Researcher: The binder covers a mostly helical patch of an Rrf2 family transcriptional regulator from unclassified Elusimicrobiota, where aromatic side chains lie among lysines and arginines.

The target sequence is MKFFKKNTDYAVRAIMYLARNRDRFISSSEISEKEGISLYFMRRILQILTNKKIVTSKEGISGGVKLSADVNTINVAKLMKIFQGRIELSDCKLKKDACPKRSQCVIRKRIKYIESKVITEFNNITVEGLLKDWEVARWK

The starting design, an 85-residue minibinder, is MSLFEEVYERLESMDDDEIERAFDRIAERYAEYMTEDELEEFADIFFPLIDYGDDPDDRRALIQRYREYVDRSGDAIEERYRARQ

Backbone model:
């Protein structure tokens, strides 16, 4: 089971690259090469981010994408929702939120609380925070 | 056998890295020979297939959509590709 999925990971890496290069429009080809992500896959990720107004695009020879959202407003929970959907910790066969038994209701309430805490932690991981970590990372 | 059919025969058994490579191979070969609608539908199938590959019901539905896509569009795309070789 993969909790943090490939599409979300690629989106975070693309946004961090754009945030480090805010002064110009950047081609999908450049991001693809620098991050080691397949070109067409990167194009699709950037299209989705443009539709969500996280990046802005410019057509033409000198075109590309540029970060448009503030890095403190972009967090991992937001990107996970965009690219992989809601976080769920239980596989409940009941389609509704109804609890047919009191015993099922009490455990489900506790599981939902845990889900909310996980989402809160991902909300706390902002692109701004990741950029600060990147700047001080001891990477070889 | 077209690259579409080659991928279909392996698709159910592919892992995420293989699916990403297959997506890339198809796009590299055919994307400029696809209509805008054909390309959009192809991307709509494969992009979530990587992320939903662990859920068997979602995975099977996407593989079935791929089969239907290839049945509708695969021969025309392949012919356009071959005509420019």
């Amino acid at each position: 089971m993969k909790f943090f999925k490939k599409n979300t990971d690629y989106a975070v890496r693309a946004i961090m690259y754009l945030a480090r290069n805010r002064d110009r429009f950047i081609s999908s080809s450049e991001i693809s090469e620098k991050e080691g992500i397949s070109l067409y896959f990167m194009r699709r990720i950037l299209q989705i981010l443009t539709n969500k107004k996280i990046v802005t695009s410019k057509e033409g020879i000198s075109g590309g994408v540029k970060l448009s959202a503030d890095v403190n407003t972009i967090n991992v929970a937001k990107l996970m929702k965009i690219f992989q959907g809601r976080i769920e910790l239980s596989d409940c066969k009941l389609k509704k939120d109804a609890c047919p038994k009191r015993s099922q209701c009490v455990i489900r309430k506790r599981i939902k609380y845990i889900e909310s805490k996980v989402i809160t932690e991902f909300n706390n991981i902002t692109v701004e925070g990741l950029l600060k970590d990147w700047e001080v990372a001891r990477w070889k | 056998m077209s690259l579409f059919e080659e991928v279909y025969e392996r698709l159910e058994s592919m892992d995420d890295d293989e699916i990403e490579r297959a997506f890339d191979r198809i796009a590299e070969r055919y994307a400029e020979y696809m209509t805008e609608d054909e390309l959009e539908e192809f991307a709509d199938i494969f992009f979530p297939l990587i992320d939903y590959g662990d859920d068997p019901d979602d995975r099977r539905a996407l593989i079935q959509r791929y089969r239907e896509y290839v049945d509708r569009s695969g021969d025309a795309i392949e012919e356009r590709y071959r005509a420019r070789q």

Modeller: The structures and binding changes I describe are all computed, and none is measured. Each trial mutates the binder and is compared with the baseline, the best design so far.

Researcher: The first trial pairs Asp24Glu with Leu39Phe. In the binder's second helix, Asp24 touches target Ser38; in its third, Leu39 touches target Tyr40. Does the pair improve complementarity?

Modeller: Yes, predicted binding improves, and both are kept. Glu24 hydrogen-bonds to the backbone of target Leu39, Tyr40 and Phe41, while Phe39 finds no lasting contact. Glutamate's extra reach may be the reason, though neither mutation is isolated.

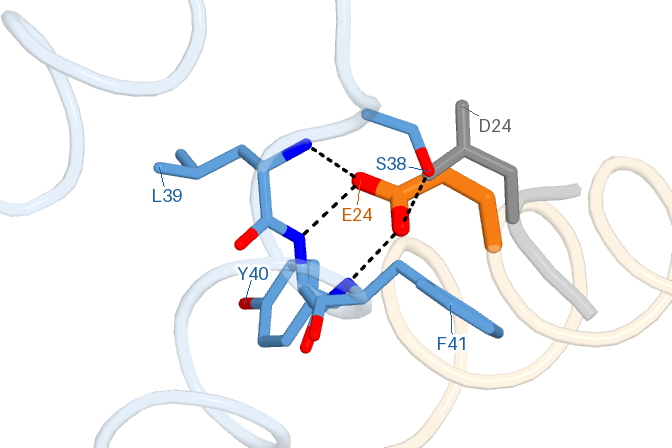
Asp24Glu beside target Ser38, Leu39, Tyr40 and Phe41, with the old side chain gray, the new one orange and target residues blue. The close-ups each come from a single predicted structure, whose polar contacts are dashed; only those that persist from model to model count as bonds in the text.

Researcher: Next come Glu9Ala, away from the interface, and Phe47Met and Ile50Val in the third helix. Phe47 contacts target Asn7, Phe41, Arg44, Ile45 and Ile48; Ile50 meets target Lys6 and Phe41. Do they reduce binding?

Modeller: No, they increase predicted binding, and all three stay. Met47 keeps the backbone hydrogen bond to target Asn7 and lies against Phe41, Arg44 and Ile45. Val50 keeps its partners. Slimmer hydrophobic side chains may settle more easily here.

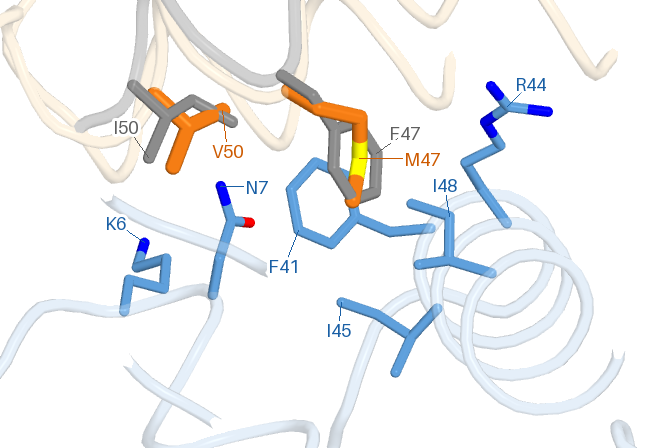
Phe47Met and Ile50Val near target Lys6, Asn7, Phe41, Arg44, Ile45 and Ile48.

Researcher: Binder Phe23, in the second helix, rests against target Tyr40 and Phe41. What consequence does Phe23Ala have?

Modeller: Predicted binding becomes much weaker. Ala23 touches only Tyr40, and binder Glu20 loses its hydrogen bonds to target Ser38. In this baseline, the ring seems to brace the surrounding contacts.

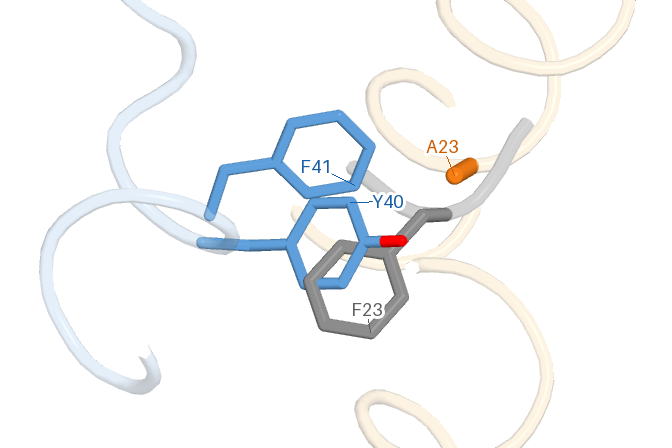
Phe23Ala beside target Tyr40 and Phe41.

Researcher: Does Phe23Leu, against those same target rings, sacrifice binding strength?

Modeller: Yes, a great deal of predicted strength is lost, and the binder has no reliable placement. Hydrophobicity alone apparently cannot replace the flat ring in this setting.

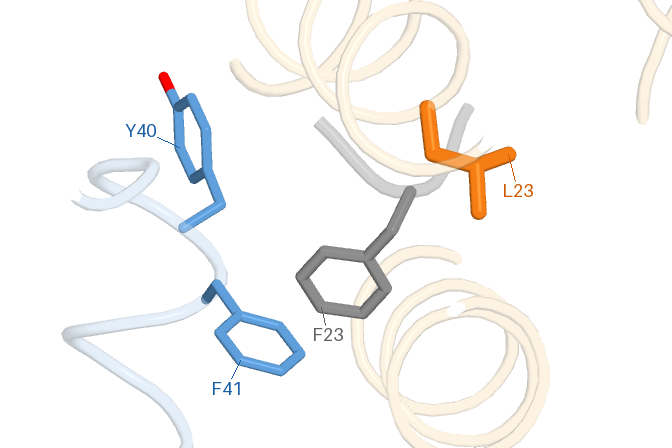
Phe23Leu beside target Tyr40 and Phe41.

Researcher: Binder Ala27 touches target Tyr40, Glu40 grazes target Arg44, and Met47 occupies the patch around target Phe41. Which way does affinity move with Ala27Trp, Glu40Arg and Met47His?

Modeller: Sharply downward in the prediction, with no dependable bound arrangement. Tryptophan's bulk, arginine facing arginine, or polar histidine in a hydrophobic patch could each contribute.

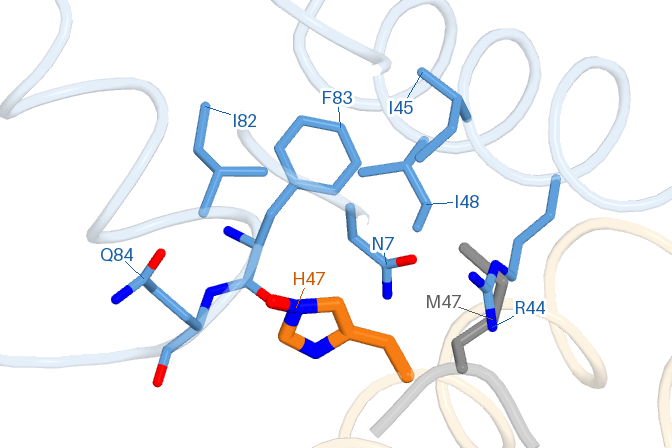
Met47His near target Asn7, Arg44, Ile45, Ile48 and Phe83.

Researcher: Binder Asp51 touches target Lys5 and hydrogen-bonds to Asn7 and the backbone of Lys6 and Asn7. Does Asp51Trp improve complementarity, together with Phe23Ile at the target's aromatic pair?

Modeller: No, predicted binding worsens greatly, and the docking becomes uncertain. Tryptophan cannot reproduce a carboxylate's hydrogen bonding, but losing Phe23 might be enough by itself.

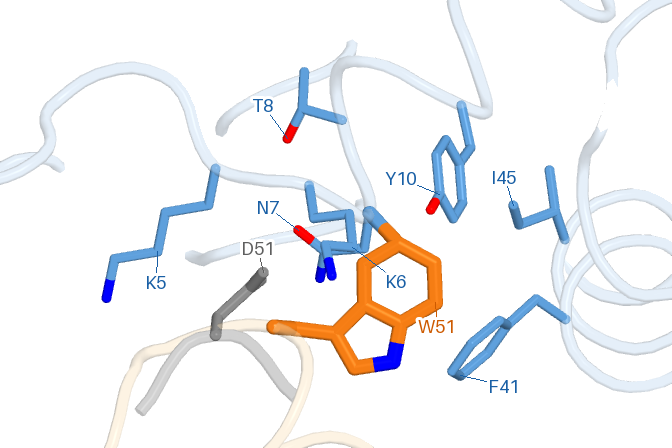
Asp51Trp near target Lys5, Lys6, Asn7, Tyr10 and Phe41.

Researcher: Binder Asp17 forms a salt bridge with target Lys6, Ala43 touches target Arg44, and Met47 lies against target Phe41, Arg44 and Ile45. Do Asp17Asn, Ala43Val and Met47Tyr reduce binding?

Modeller: Yes, predicted binding falls steeply. Tyr47 adds contact with target Ile48, but Val43 only brushes Arg44, and Asn17 holds Lys6 by a hydrogen bond alone. Binder Asp16 also loses its bridge to Lys6, so weaker charge pairing may outweigh the added packing.

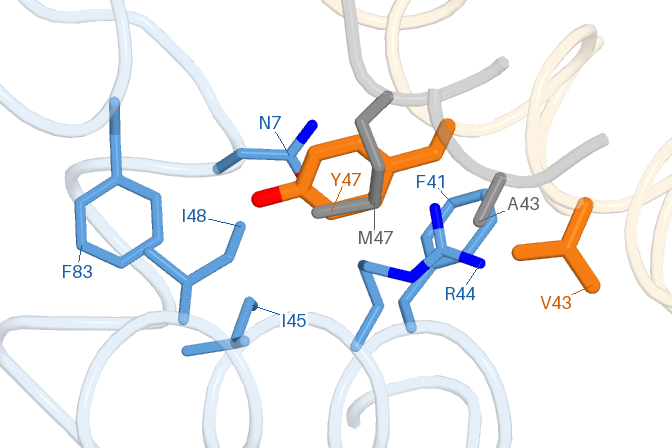
Met47Tyr and Ala43Val near target Asn7, Phe41, Arg44, Ile45 and Ile48.

Researcher: Binder Asp16 pairs with target Lys6, Phe23 meets target Tyr40 and Phe41, and Val50 touches target Lys6 and Phe41. What follows from Asp16Asn, Phe23Trp and Val50Ala?

Modeller: Predicted binding becomes far weaker, with no trustworthy complex to inspect. A charge is removed and the packing around Phe41 is resized, and those effects cannot be separated.

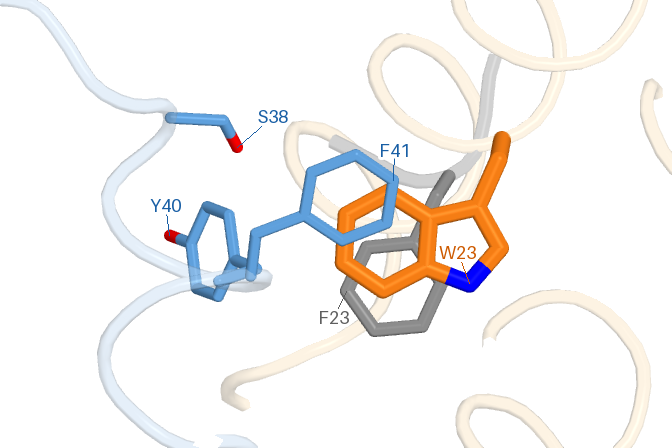
Phe23Trp near target Ser38, Tyr40 and Phe41.

Researcher: Does Ala27Leu, where the binder's methyl group meets target Tyr40, sacrifice strength?

Modeller: Yes, the predicted loss is large. Leu27 still touches Tyr40, but binder Phe23 no longer does, and Asp16 loses its bridge to target Lys6. The larger side chain probably pushes the helix out of position.

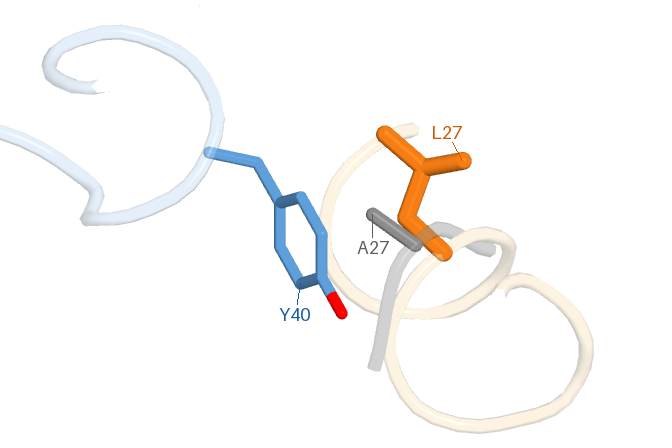
Ala27Leu beside target Tyr40.

Researcher: Now Ala27Leu, facing target Tyr40, comes with Glu24Asp. Binder Glu24 hydrogen-bonds to the target backbone from Leu39 to Phe41. Where does affinity move?

Modeller: Downward in the prediction, though less than with Leu27 alone, so the baseline stands. Asp24 keeps those backbone bonds and adds one to target Ser38, while binder Ala31 leaves Tyr40. The shorter acid may partly accommodate leucine, and it shows that those bonds do not require glutamate.

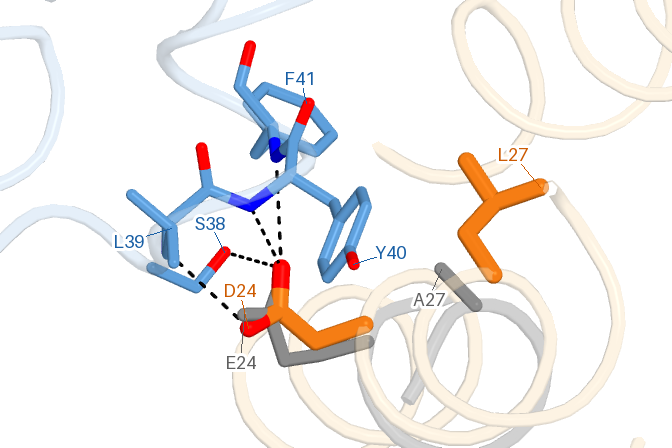
Glu24Asp and Ala27Leu near target Ser38, Leu39, Tyr40 and Phe41.

Researcher: Asp58, in the binder's fourth helix, has no lasting target contact. Does Asp58Asn improve complementarity?

Modeller: Yes, predicted binding improves, and it is kept. Asn58 also stays clear of the target. Binder Tyr52 now touches target Lys5 and hydrogen-bonds to the Gln84 backbone, while Asp54 loses its bridge to Lys5. The effect looks indirect, and the contacts leave its cause unclear.

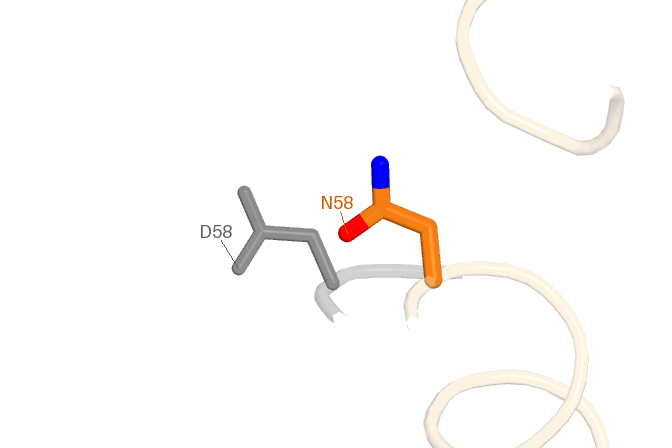
Asp58Asn, with no target residue close enough to draw.

Researcher: Binder Met47 now contacts target Asn7, Phe41, Arg44, Ile45 and Ile48, and Val50 touches target Lys6 and Phe41. Do Met47Tyr and Val50Phe reduce binding?

Modeller: Yes, predicted binding drops heavily, and no convincing docking emerges. Two rings a helical turn apart may overcrowd target Phe41.

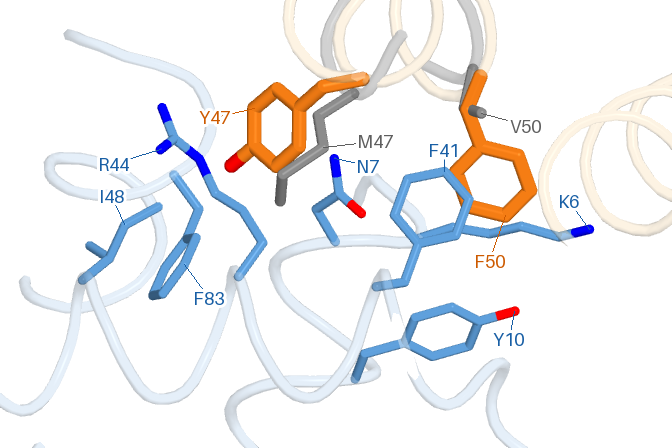
Met47Tyr and Val50Phe near target Lys6, Asn7, Tyr10, Phe41 and Arg44.

Researcher: Binder Asp16 bridges to target Lys6, and Ala27 touches target Tyr40. What consequence do Asp16Glu and Ala27Gly have?

Modeller: Predicted binding becomes stronger, and both enter the baseline. Glu16 pairs with target Lys2 as well as Lys6, Gly27 just skims Tyr40, and binder Phe39 gains contact with target Arg43 and Gln47. Longer reach toward the lysines and more room for Tyr40 could both help.

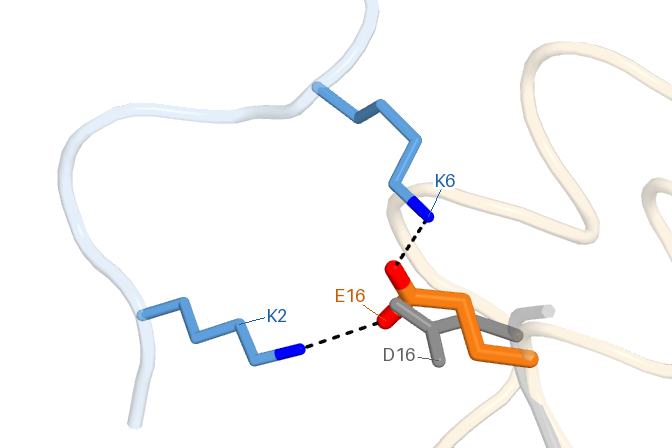
Asp16Glu beside target Lys2 and Lys6.

Researcher: Binder Arg25 has no stable target contact, Glu28 grazes target Tyr40, and Tyr52 meets target Lys5 and the Gln84 backbone. Do Arg25Glu, Glu28Lys and Tyr52Phe sacrifice strength?

Modeller: No, predicted strength is roughly preserved, and the baseline stays. Glu25 makes no contact, and Lys28 settles against Tyr40. Phe52 touches Lys5 and Gln84 but lacks the hydroxyl for the hydrogen bond. Small gains and losses may cancel.

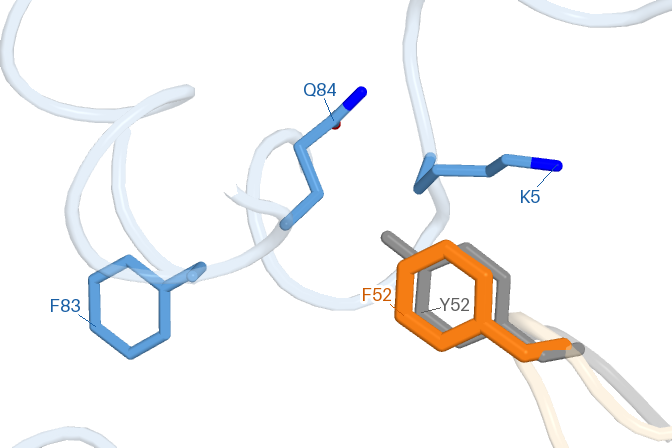
Tyr52Phe near target Lys5, Phe83 and Gln84.

Researcher: Binder Phe23 still rests on target Tyr40 and Phe41, with Glu28 at the edge of Tyr40. Which way does affinity move with Phe23Ala and Glu28Lys?

Modeller: Upward in the prediction, and both are kept, although Phe23Ala was costly earlier. Ala23 touches Phe41, Lys28 lies against Tyr40, and the backbones of binder Gly27 and Lys28 hydrogen-bond to Tyr40. With glycine now at 27, the smaller residue may let the helix seat differently. Neither mutation is tested alone on this baseline.

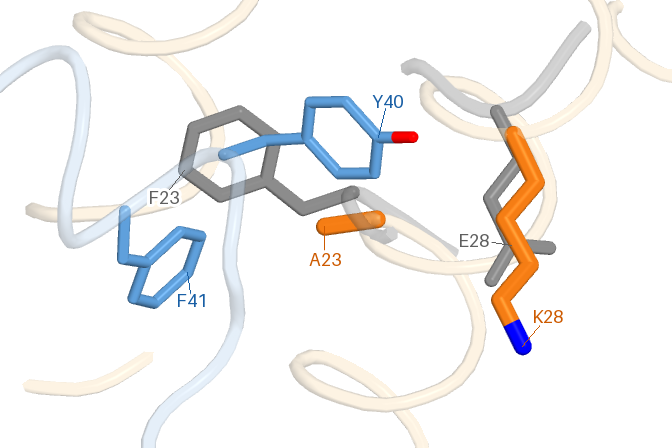
Phe23Ala and Glu28Lys beside target Tyr40 and Phe41.

Researcher: Binder Glu16 bridges to target Lys6, and Phe39 contacts target Tyr40, Arg43 and Arg44. Do Glu16Phe and Phe39Tyr improve complementarity?

Modeller: No, predicted binding worsens. Tyr39 hydrogen-bonds to the backbone of Tyr40 and Arg44, but Phe16 only brushes target Lys2 and Lys6, and binder Glu20 loses its bridge to Lys6 too. Lost charge pairing is a plausible cause.

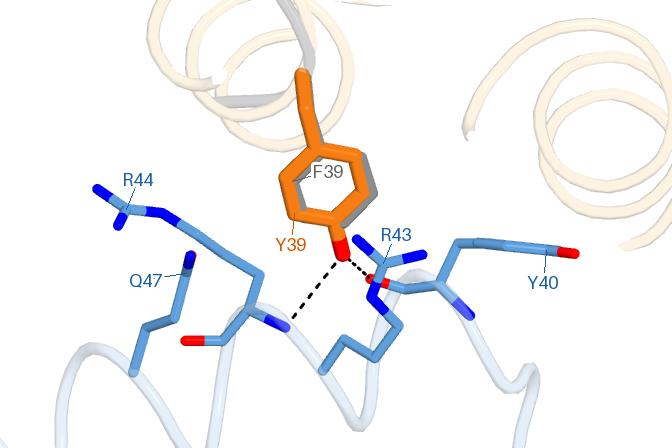
Phe39Tyr near target Tyr40, Arg43, Arg44 and Gln47.

Researcher: Does Phe39Tyr, against the same target residues, reduce binding when paired with Val50Leu? Binder Val50 touches target Lys6 and Phe41.

Modeller: Yes, it reduces predicted binding, and the pair is dropped. Tyr39 makes the same backbone bonds and Leu50 reaches target Tyr10, but binder Glu20 stops packing against Tyr10 and Asp17 loses its bridge to Lys6. Leucine may crowd that corner, though Tyr39, present in both weaker designs, could also be responsible.

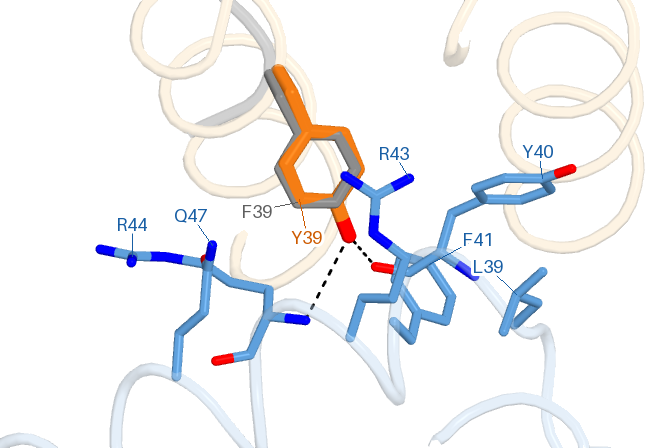
Phe39Tyr near target Leu39, Tyr40, Phe41, Arg43 and Arg44.

Researcher: Which design is best overall?

Modeller: The baseline that took Phe23Ala and Glu28Lys. It also carries Glu9Ala, Asp16Glu, Asp24Glu, Ala27Gly, Leu39Phe, Phe47Met, Ile50Val and Asp58Asn. It is predicted to bind far better than the start, with a confidently modelled interface.

Its sequence is MSLFEEVYARLESMDEDEIERAAERIGKRYAEYMTEDEFEEFADIFMPLVDYGDDPDNRRALIQRYREYVDRSGDAIEERYRARQ

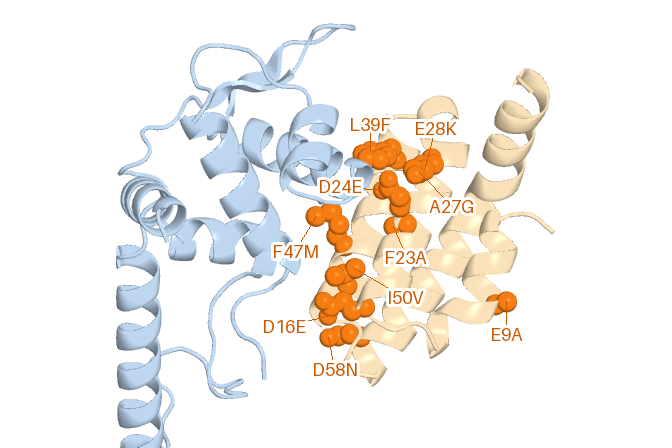
The final complex, with the target pale blue, the binder pale orange and side chains that differ from the start as orange spheres.

Researcher: What does this target want from a binder?

Modeller: The predictions favor acids at binder positions 16, 17 and 20 around target Lys6, and at 40 and 44 against target Arg44. Binder Glu24 and Asp51 supply hydrogen bonds, to target Ser38 and Leu39 and to target Lys6 and Asn7 respectively.

Around target Phe41, they favor modest hydrophobic side chains, such as binder Met47 and Val50. Target Tyr40 suits a tiny residue at binder position 27, flanked by Lys28 and Phe39. Position 23 depends on context: phenylalanine is preferred in the earlier designs, while alanine works alongside Gly27 and Lys28.

The predictions argue against bulk at 27. From combined mutations, they also caution against enlarging 47 or 50 and against removing the acids around target Lys6. Extra contacts are a poor bargain when they displace existing ones.